# A nanobody against a STAS domain protein from Acidihalobacter

The target is a STAS domain-containing protein from Acidihalobacter, possibly one domain of a longer chain.

Target sequence: MSAFLVRRDADGILHLQGELVARDLPGFLECLAAELQADVMGNITLDLAELDLLDATAVIGLLERLRGLADSGRTVVVRHAPQNLAHSLYRVGALSHPGLQLVEPREEEPYG

The site is mostly helical. One stretch runs from the loop residue D55 through A56, V59, I60 and L63 to E64, and another runs from Q83 to V92, including N84, H87, S88, Y90 and R91. The binder is a 126-residue nanobody, numbered sequentially along its chain rather than by an antibody convention.

Starting design: QVQLQESGGGLVQAGGSLTLSCAVSGLTFDYYDFGWFRQAPGKEREFVAAIHWSDGSTYYTDSVKGRFTISRDNAKNTVFLQMNSLKPEDTAVYYCAAWFFGFPLGPPRESDVDYWGQGTQVTVSS

Here is the predicted structure of the unmutated complex.
Amino acid sequence: MSAFLVRRDADGILHLQGELVARDLPGFLECLAAELQADVMGNITLDLAELDLLDATAVIGLLERLRGLADSGRTVVVRHAPQNLAHSLYRVGALSHPGLQLVEPREEEPYG
Amino acid sequence: QVQLQESGGGLVQAGGSLTLSCAVSGLTFDYYDFGWFRQAPGKEREFVAAIHWSDGSTYYTDSVKGRFTISRDNAKNTVFLQMNSLKPEDTAVYYCAAWFFGFPLGPPRESDVDYWGQGTQVTVSS
């Protein structure tokens, strides 16, 4: 039983899916890292349209991974970020980093 | 273990001042906002003021703007509420609160708060 899926499509976009809480985070980040190792120098495009982050630990964990990838010199494009992640990235100043971009973050959504 | 410990409440004459303190432990401060709520007799607990720990930015409910100042001392892990020009309507139990800043977009609702203090009584006599 998996709370999440990390799937690379034919265009190389990584689709992150599921409803994550703190206990899912280590496995989720490990799966993401495995997919990213296929091209350690390439730009990264993530699609979060079907990803929900349900507690603070899940949001913080993904946020820190994204900052780390941008700090390592990779360009990270995050499409359809859930509002809690997009807001948190804004609040910590992560979006001033030229290597980290939000594209069409999801609009206000019910939290639950 | 997260702990929020308020102090500084008491009885004060209208027009007077009080400073509330909240000692905080057990959190990774960078991801949390901190603030104060209050609950007057017969009313629901309401937001008063907030401070963003990392950049120090502040937000106040309209009824206290210009009279109350929230601040922090990073070295002592303490949040303060300086209350000036107190009015009888400020009488309430004041609660220190902490919440992950990623969920509320504006002033926090009570349900957004992750951690509460025990509360300290402020009574303003006319």

Every structure and binding effect described here comes from computational prediction, not measurement. The starting design has no reliably placed binding pose, and each candidate is built from the best design so far and compared with it.

## The CDR3 loop

The first candidate combines F100→I and L105→F in the binder's CDR3 and is predicted to weaken binding. It trades an aromatic ring for a branched aliphatic group at one position and does roughly the reverse at the other. Neither design docks convincingly, so contacts cannot explain the difference, and the starting design stays.

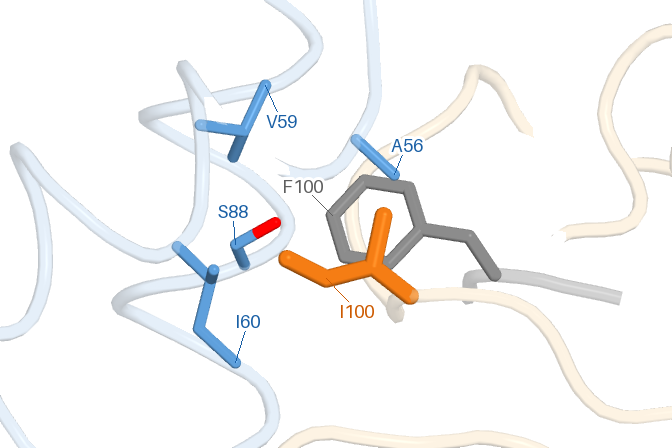
F100→I near target A56, V59, I60 and S88, with the old side chain gray, the new one orange and target residues blue. Throughout, dashed lines are the polar contacts of just the one model drawn; the description keeps to bonds found in a majority of the models.

G102→D, in the same loop, is predicted to impair binding. It adds a negative charge where there was no side chain, and the pose remains uncertain.

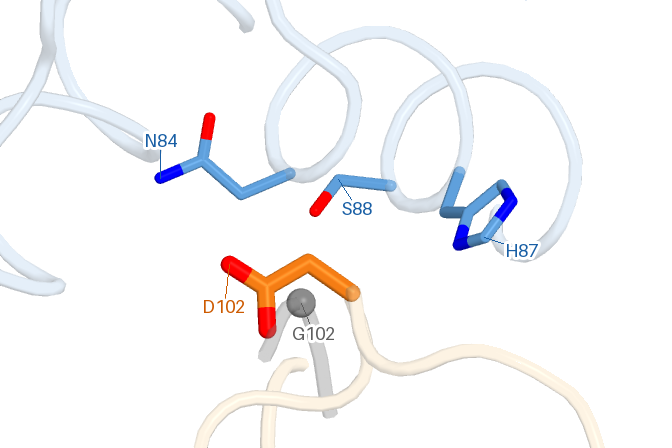
G102→D with target N84, H87 and S88.

With G102→F, the nanobody is expected to be a weaker binder. A large hydrophobic ring at this position also leaves it without a dependable pose.

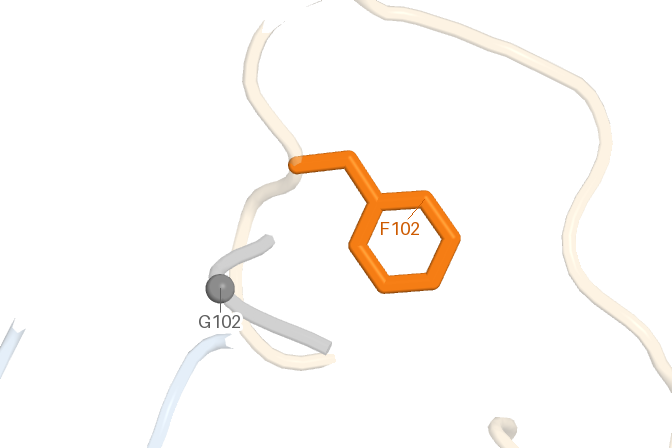
G102→F, with the old binder laid onto the new pose and no target residue close enough to draw.

G102→Q is predicted to weaken binding, again with no settled pose. Charged, aromatic and neutral polar replacements all fall behind, which suggests that glycine's small size or backbone freedom matters. The starting design is retained.

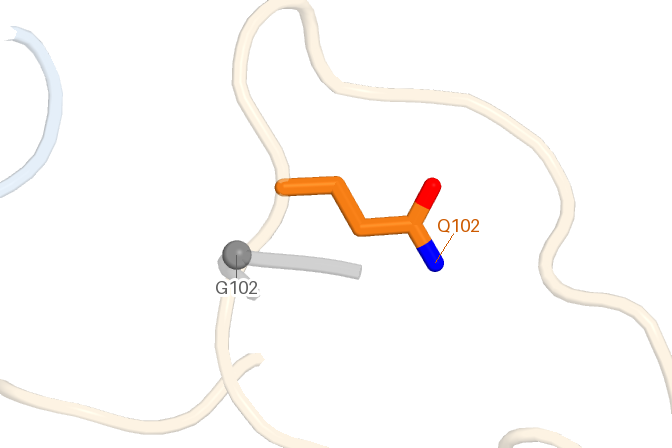
G102→Q, with the old binder superimposed on the new pose and no target residue near enough to show.

## Position 52 in CDR2

H52→N is predicted to strengthen binding. A credible pose now emerges, in which binder N52 lies against target R91 and forms a hydrogen bond with it. Asparagine's compact amide can accept a hydrogen bond from arginine and may fit here more easily than a histidine ring. This becomes the best design so far.

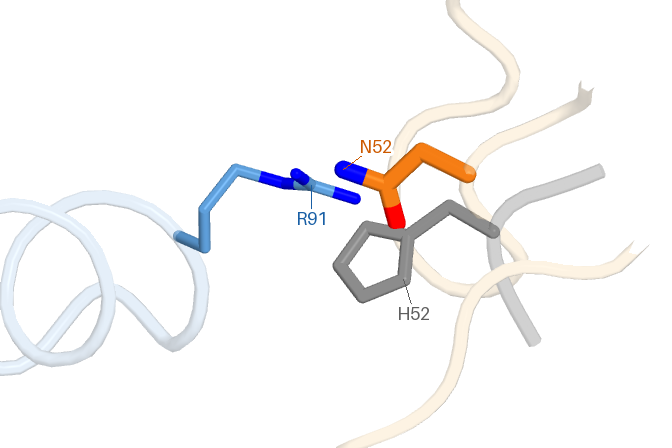
H52→N beside target R91.

## Position 100 and the nonpolar patch

F100→S is predicted to impair binding severely. In the best design so far, this CDR3 phenylalanine rests on target A56, V59 and I60, whereas the serine variant has no reliable pose. A small polar side chain probably cannot cover that nonpolar patch, and F100 is kept.

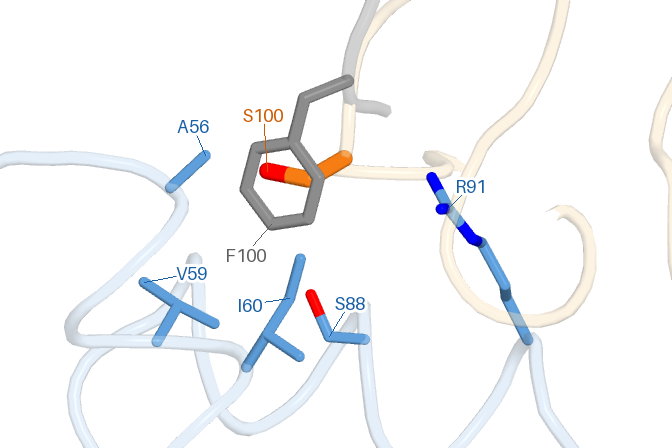
F100→S with target A56, V59, I60, S88 and R91.

The candidate carrying F100→L and L105→Y is expected to be a much weaker binder. Leucine keeps position 100 hydrophobic but removes the ring from the patch, while tyrosine replaces a residue with no consistent target contact. The pose becomes uncertain and the pair is dropped. Losing the ring is a plausible cause, though the mutations are not separated.

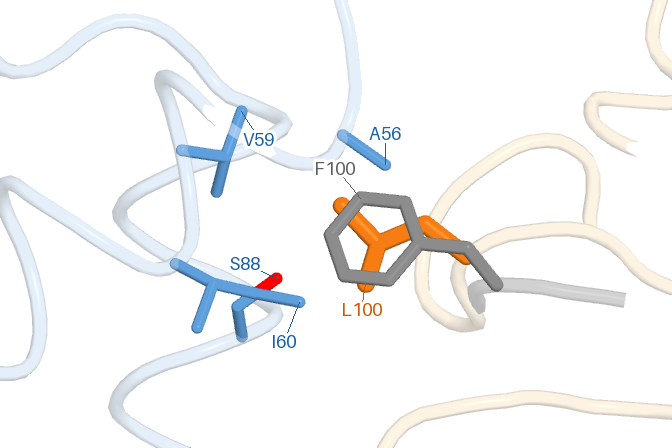
F100→L with target A56, V59, I60 and S88.

## Around R91 and the neighbouring helix

S54→D in CDR2, together with P104→R in CDR3, is predicted to improve binding. Binder S54 only grazes target R91, but D54 forms a salt bridge with it, pairing a carboxylate with the positive guanidinium group. Position 104 has no persistent contact as either proline or arginine. Elsewhere, binder F103 gains packing against target N84, and L105 against H87.

The salt bridge is an appealing explanation, but replacing proline could also reshape CDR3, so neither mutation can take sole credit. Both are carried forward.

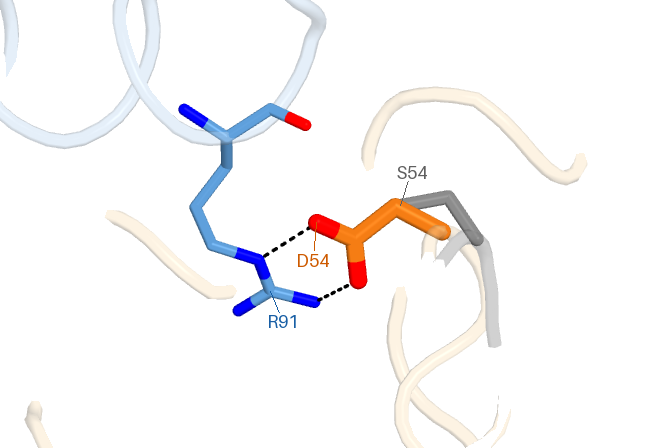
S54→D beside target R91.

Y31→D in CDR1, combined with N52→H in CDR2, is predicted to weaken binding greatly. Binder Y31 had packed against target I60, L63, E64 and V92 and hydrogen-bonded to E64, while N52 lay against R91. The variant has no trustworthy pose and is set aside. Aspartate may be repelled by E64, and histidine reverses the earlier favourable mutation, so either could contribute.

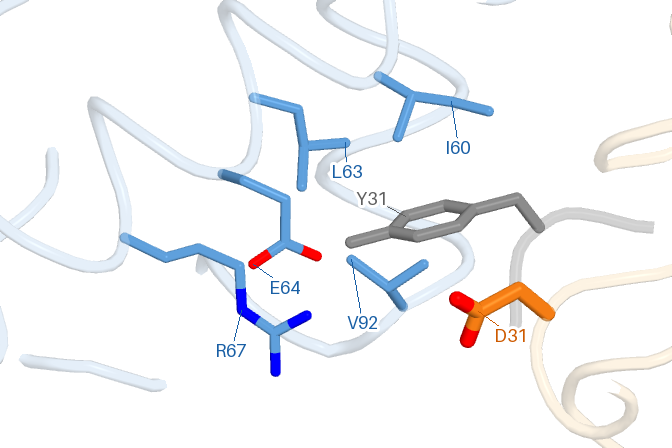
Y31→D, with the variant laid onto the earlier design's pose, near target I60, L63, E64, R67 and V92.

For F101→E in CDR3, the prediction is sharply impaired binding. Binder F101 packs against target S88 and R91, and its backbone hydrogen-bonds to H87. With glutamate, the pose is no longer dependable, so F101 stays. Although an acid might seem a natural partner for R91, this position appears to need the broad surface of a ring more than a complementary charge.

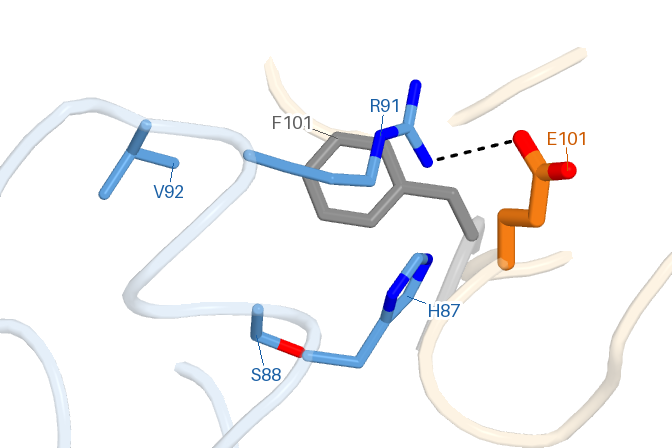
F101→E with target H87, S88, R91 and V92.

## The aromatic side chains of CDR1 and CDR3

Pairing F100→M with F103→Y is expected to give a far weaker binder. F100 had covered target A56, V59 and I60, with binder F103 alongside on target L54, D55, A56, V59 and N84. The candidate lacks a convincing pose and is discarded. Flexible methionine may replace a flat ring poorly, or the added hydroxyl at 103 may be hard to accommodate.

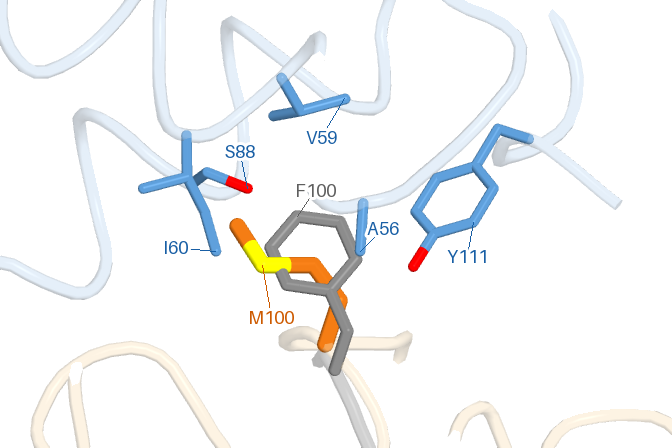
F100→M with target A56, V59, I60, S88 and Y111.

D30→S in CDR1 with F100→Y is predicted to weaken binding markedly. Binder D30 only brushes target V92, whereas F100 sits on the nonpolar patch, and the variant cannot be placed reliably. Tyrosine keeps the ring but may push a polar hydroxyl into a tight hydrophobic contact, an inference that this pair alone cannot confirm. Neither mutation is adopted here.

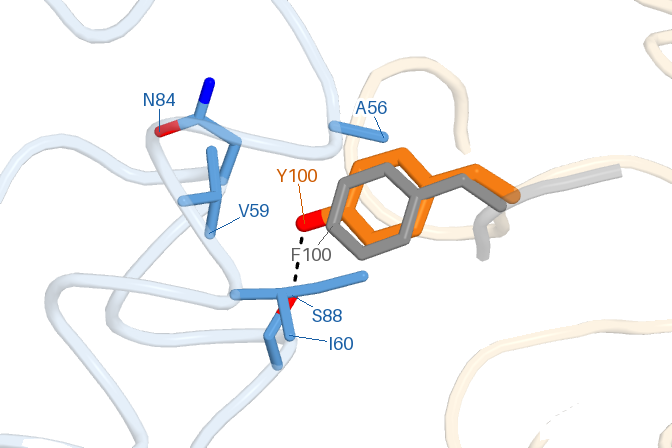
F100→Y with target A56, V59, I60, N84 and S88.

On its own, Y31→H is predicted to impair binding substantially. Binder H31 still touches target I60, but loses tyrosine's packing against L63, E64 and V92 and its hydrogen bond to E64. The shorter side chain apparently cannot span both the hydrophobic surface and the acid, so Y31 remains.

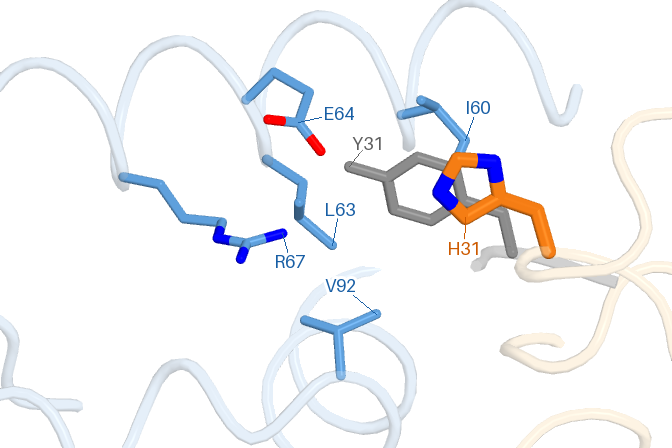
Y31→H with target I60, L63, E64, R67 and V92.

With Y31→F and F100→L, the nanobody is expected to be a much weaker binder. The first mutation removes the hydroxyl that can bond to target E64, and the second removes the ring from A56, V59 and I60. No secure pose remains, and the pair is rejected without revealing each mutation's share of the loss.

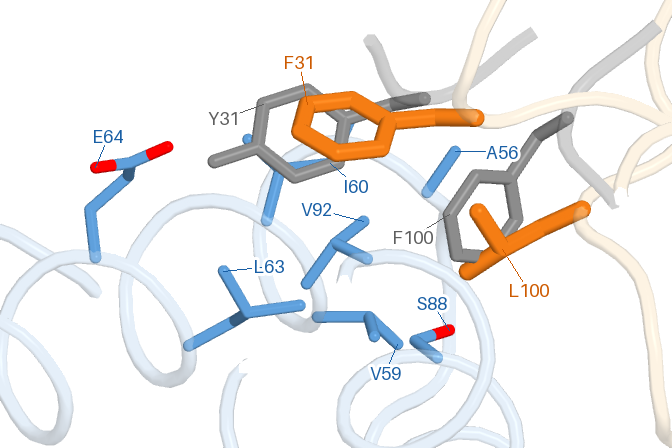
Y31→F and F100→L with target A56, V59, I60, L63, E64, S88 and V92.

F100→G together with G102→Q is predicted to weaken binding steeply. Position 100 loses the whole side chain that covered the patch, while glutamine adds bulk where binder G102 lightly touches target N84, H87 and S88. The pose is uncertain and the candidate is dropped, consistent with the earlier results at both positions.

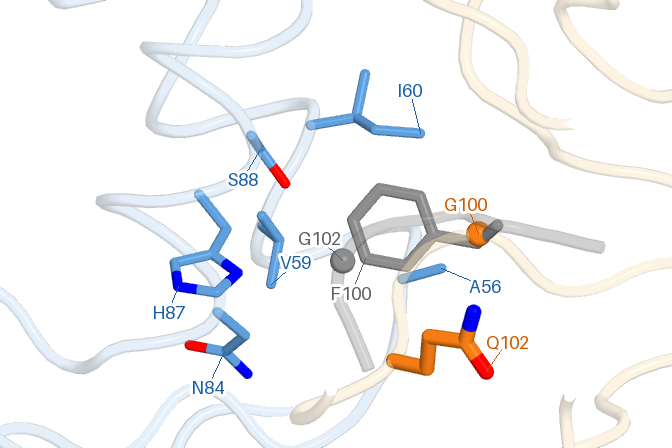
F100→G and G102→Q with target A56, V59, I60, N84, H87 and S88.

The combination of D30→S and F103→W is predicted to strengthen binding. Binder S30 gives up the slight contact with target V92. W103 keeps phenylalanine's packing against target D55, A56 and N84, but not against L54 or V59. Elsewhere, binder F101 gains contact with V92 as Y31 loses it, the G102 backbone hydrogen-bonds to H87, and L105 reaches Y90.

The larger ring may seat CDR3 differently, although removing the charge at 30 could also contribute. Both mutations are kept. Since D30→S is tolerated here, F100→Y looks the likelier cause of the loss when those two were paired.

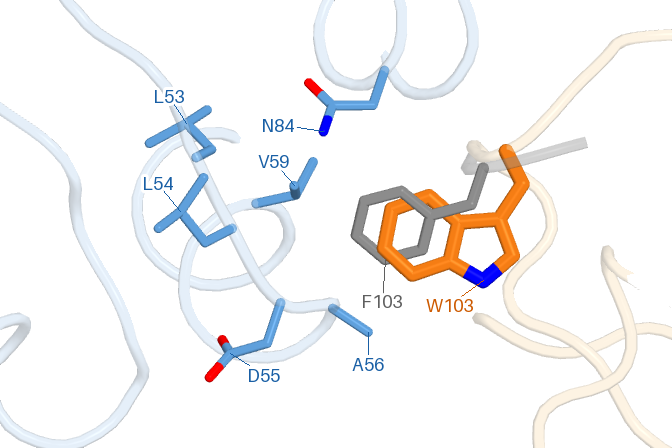
F103→W with target L53, L54, D55, A56, V59 and N84.

## The assembled interface

The best design overall carries D30→S, H52→N, S54→D, F103→W and P104→R. It is expected to be a far stronger binder than the starting design, although confidence in its modelled interface is only moderate.

Final design: QVQLQESGGGLVQAGGSLTLSCAVSGLTFSYYDFGWFRQAPGKEREFVAAINWDDGSTYYTDSVKGRFTISRDNAKNTVFLQMNSLKPEDTAVYYCAAWFFGWRLGPPRESDVDYWGQGTQVTVSS

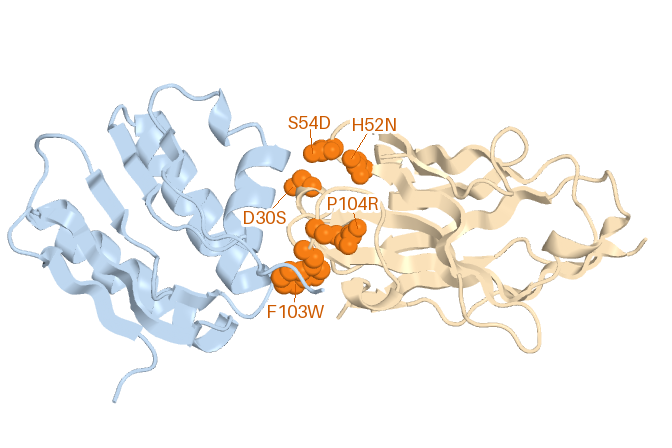
The whole final complex, with the target pale blue, the binder pale orange and side chains that differ from the start as orange spheres.

The predictions favor a binder that surrounds target R91 with complementary groups: salt bridges from D33 and D54, a compact amide at 52, and packing from F101 and L105. On the neighbouring helix, they favor phenylalanine at binder position 100 over A56, V59 and I60, and tyrosine at 31 to lie against I60 while hydrogen-bonding to E64. The rest of CDR3 supplies a large aromatic at 103 against D55, A56 and N84, glycine at 102 with a backbone hydrogen bond to H87, and leucine at 105 against H87 and Y90.

The changes to avoid, by these predictions, are shortening Y31, placing an acid at 101, adding a side chain at 102, and replacing F100. Every candidate that alters F100 is predicted to impair binding, although only serine is tested alone.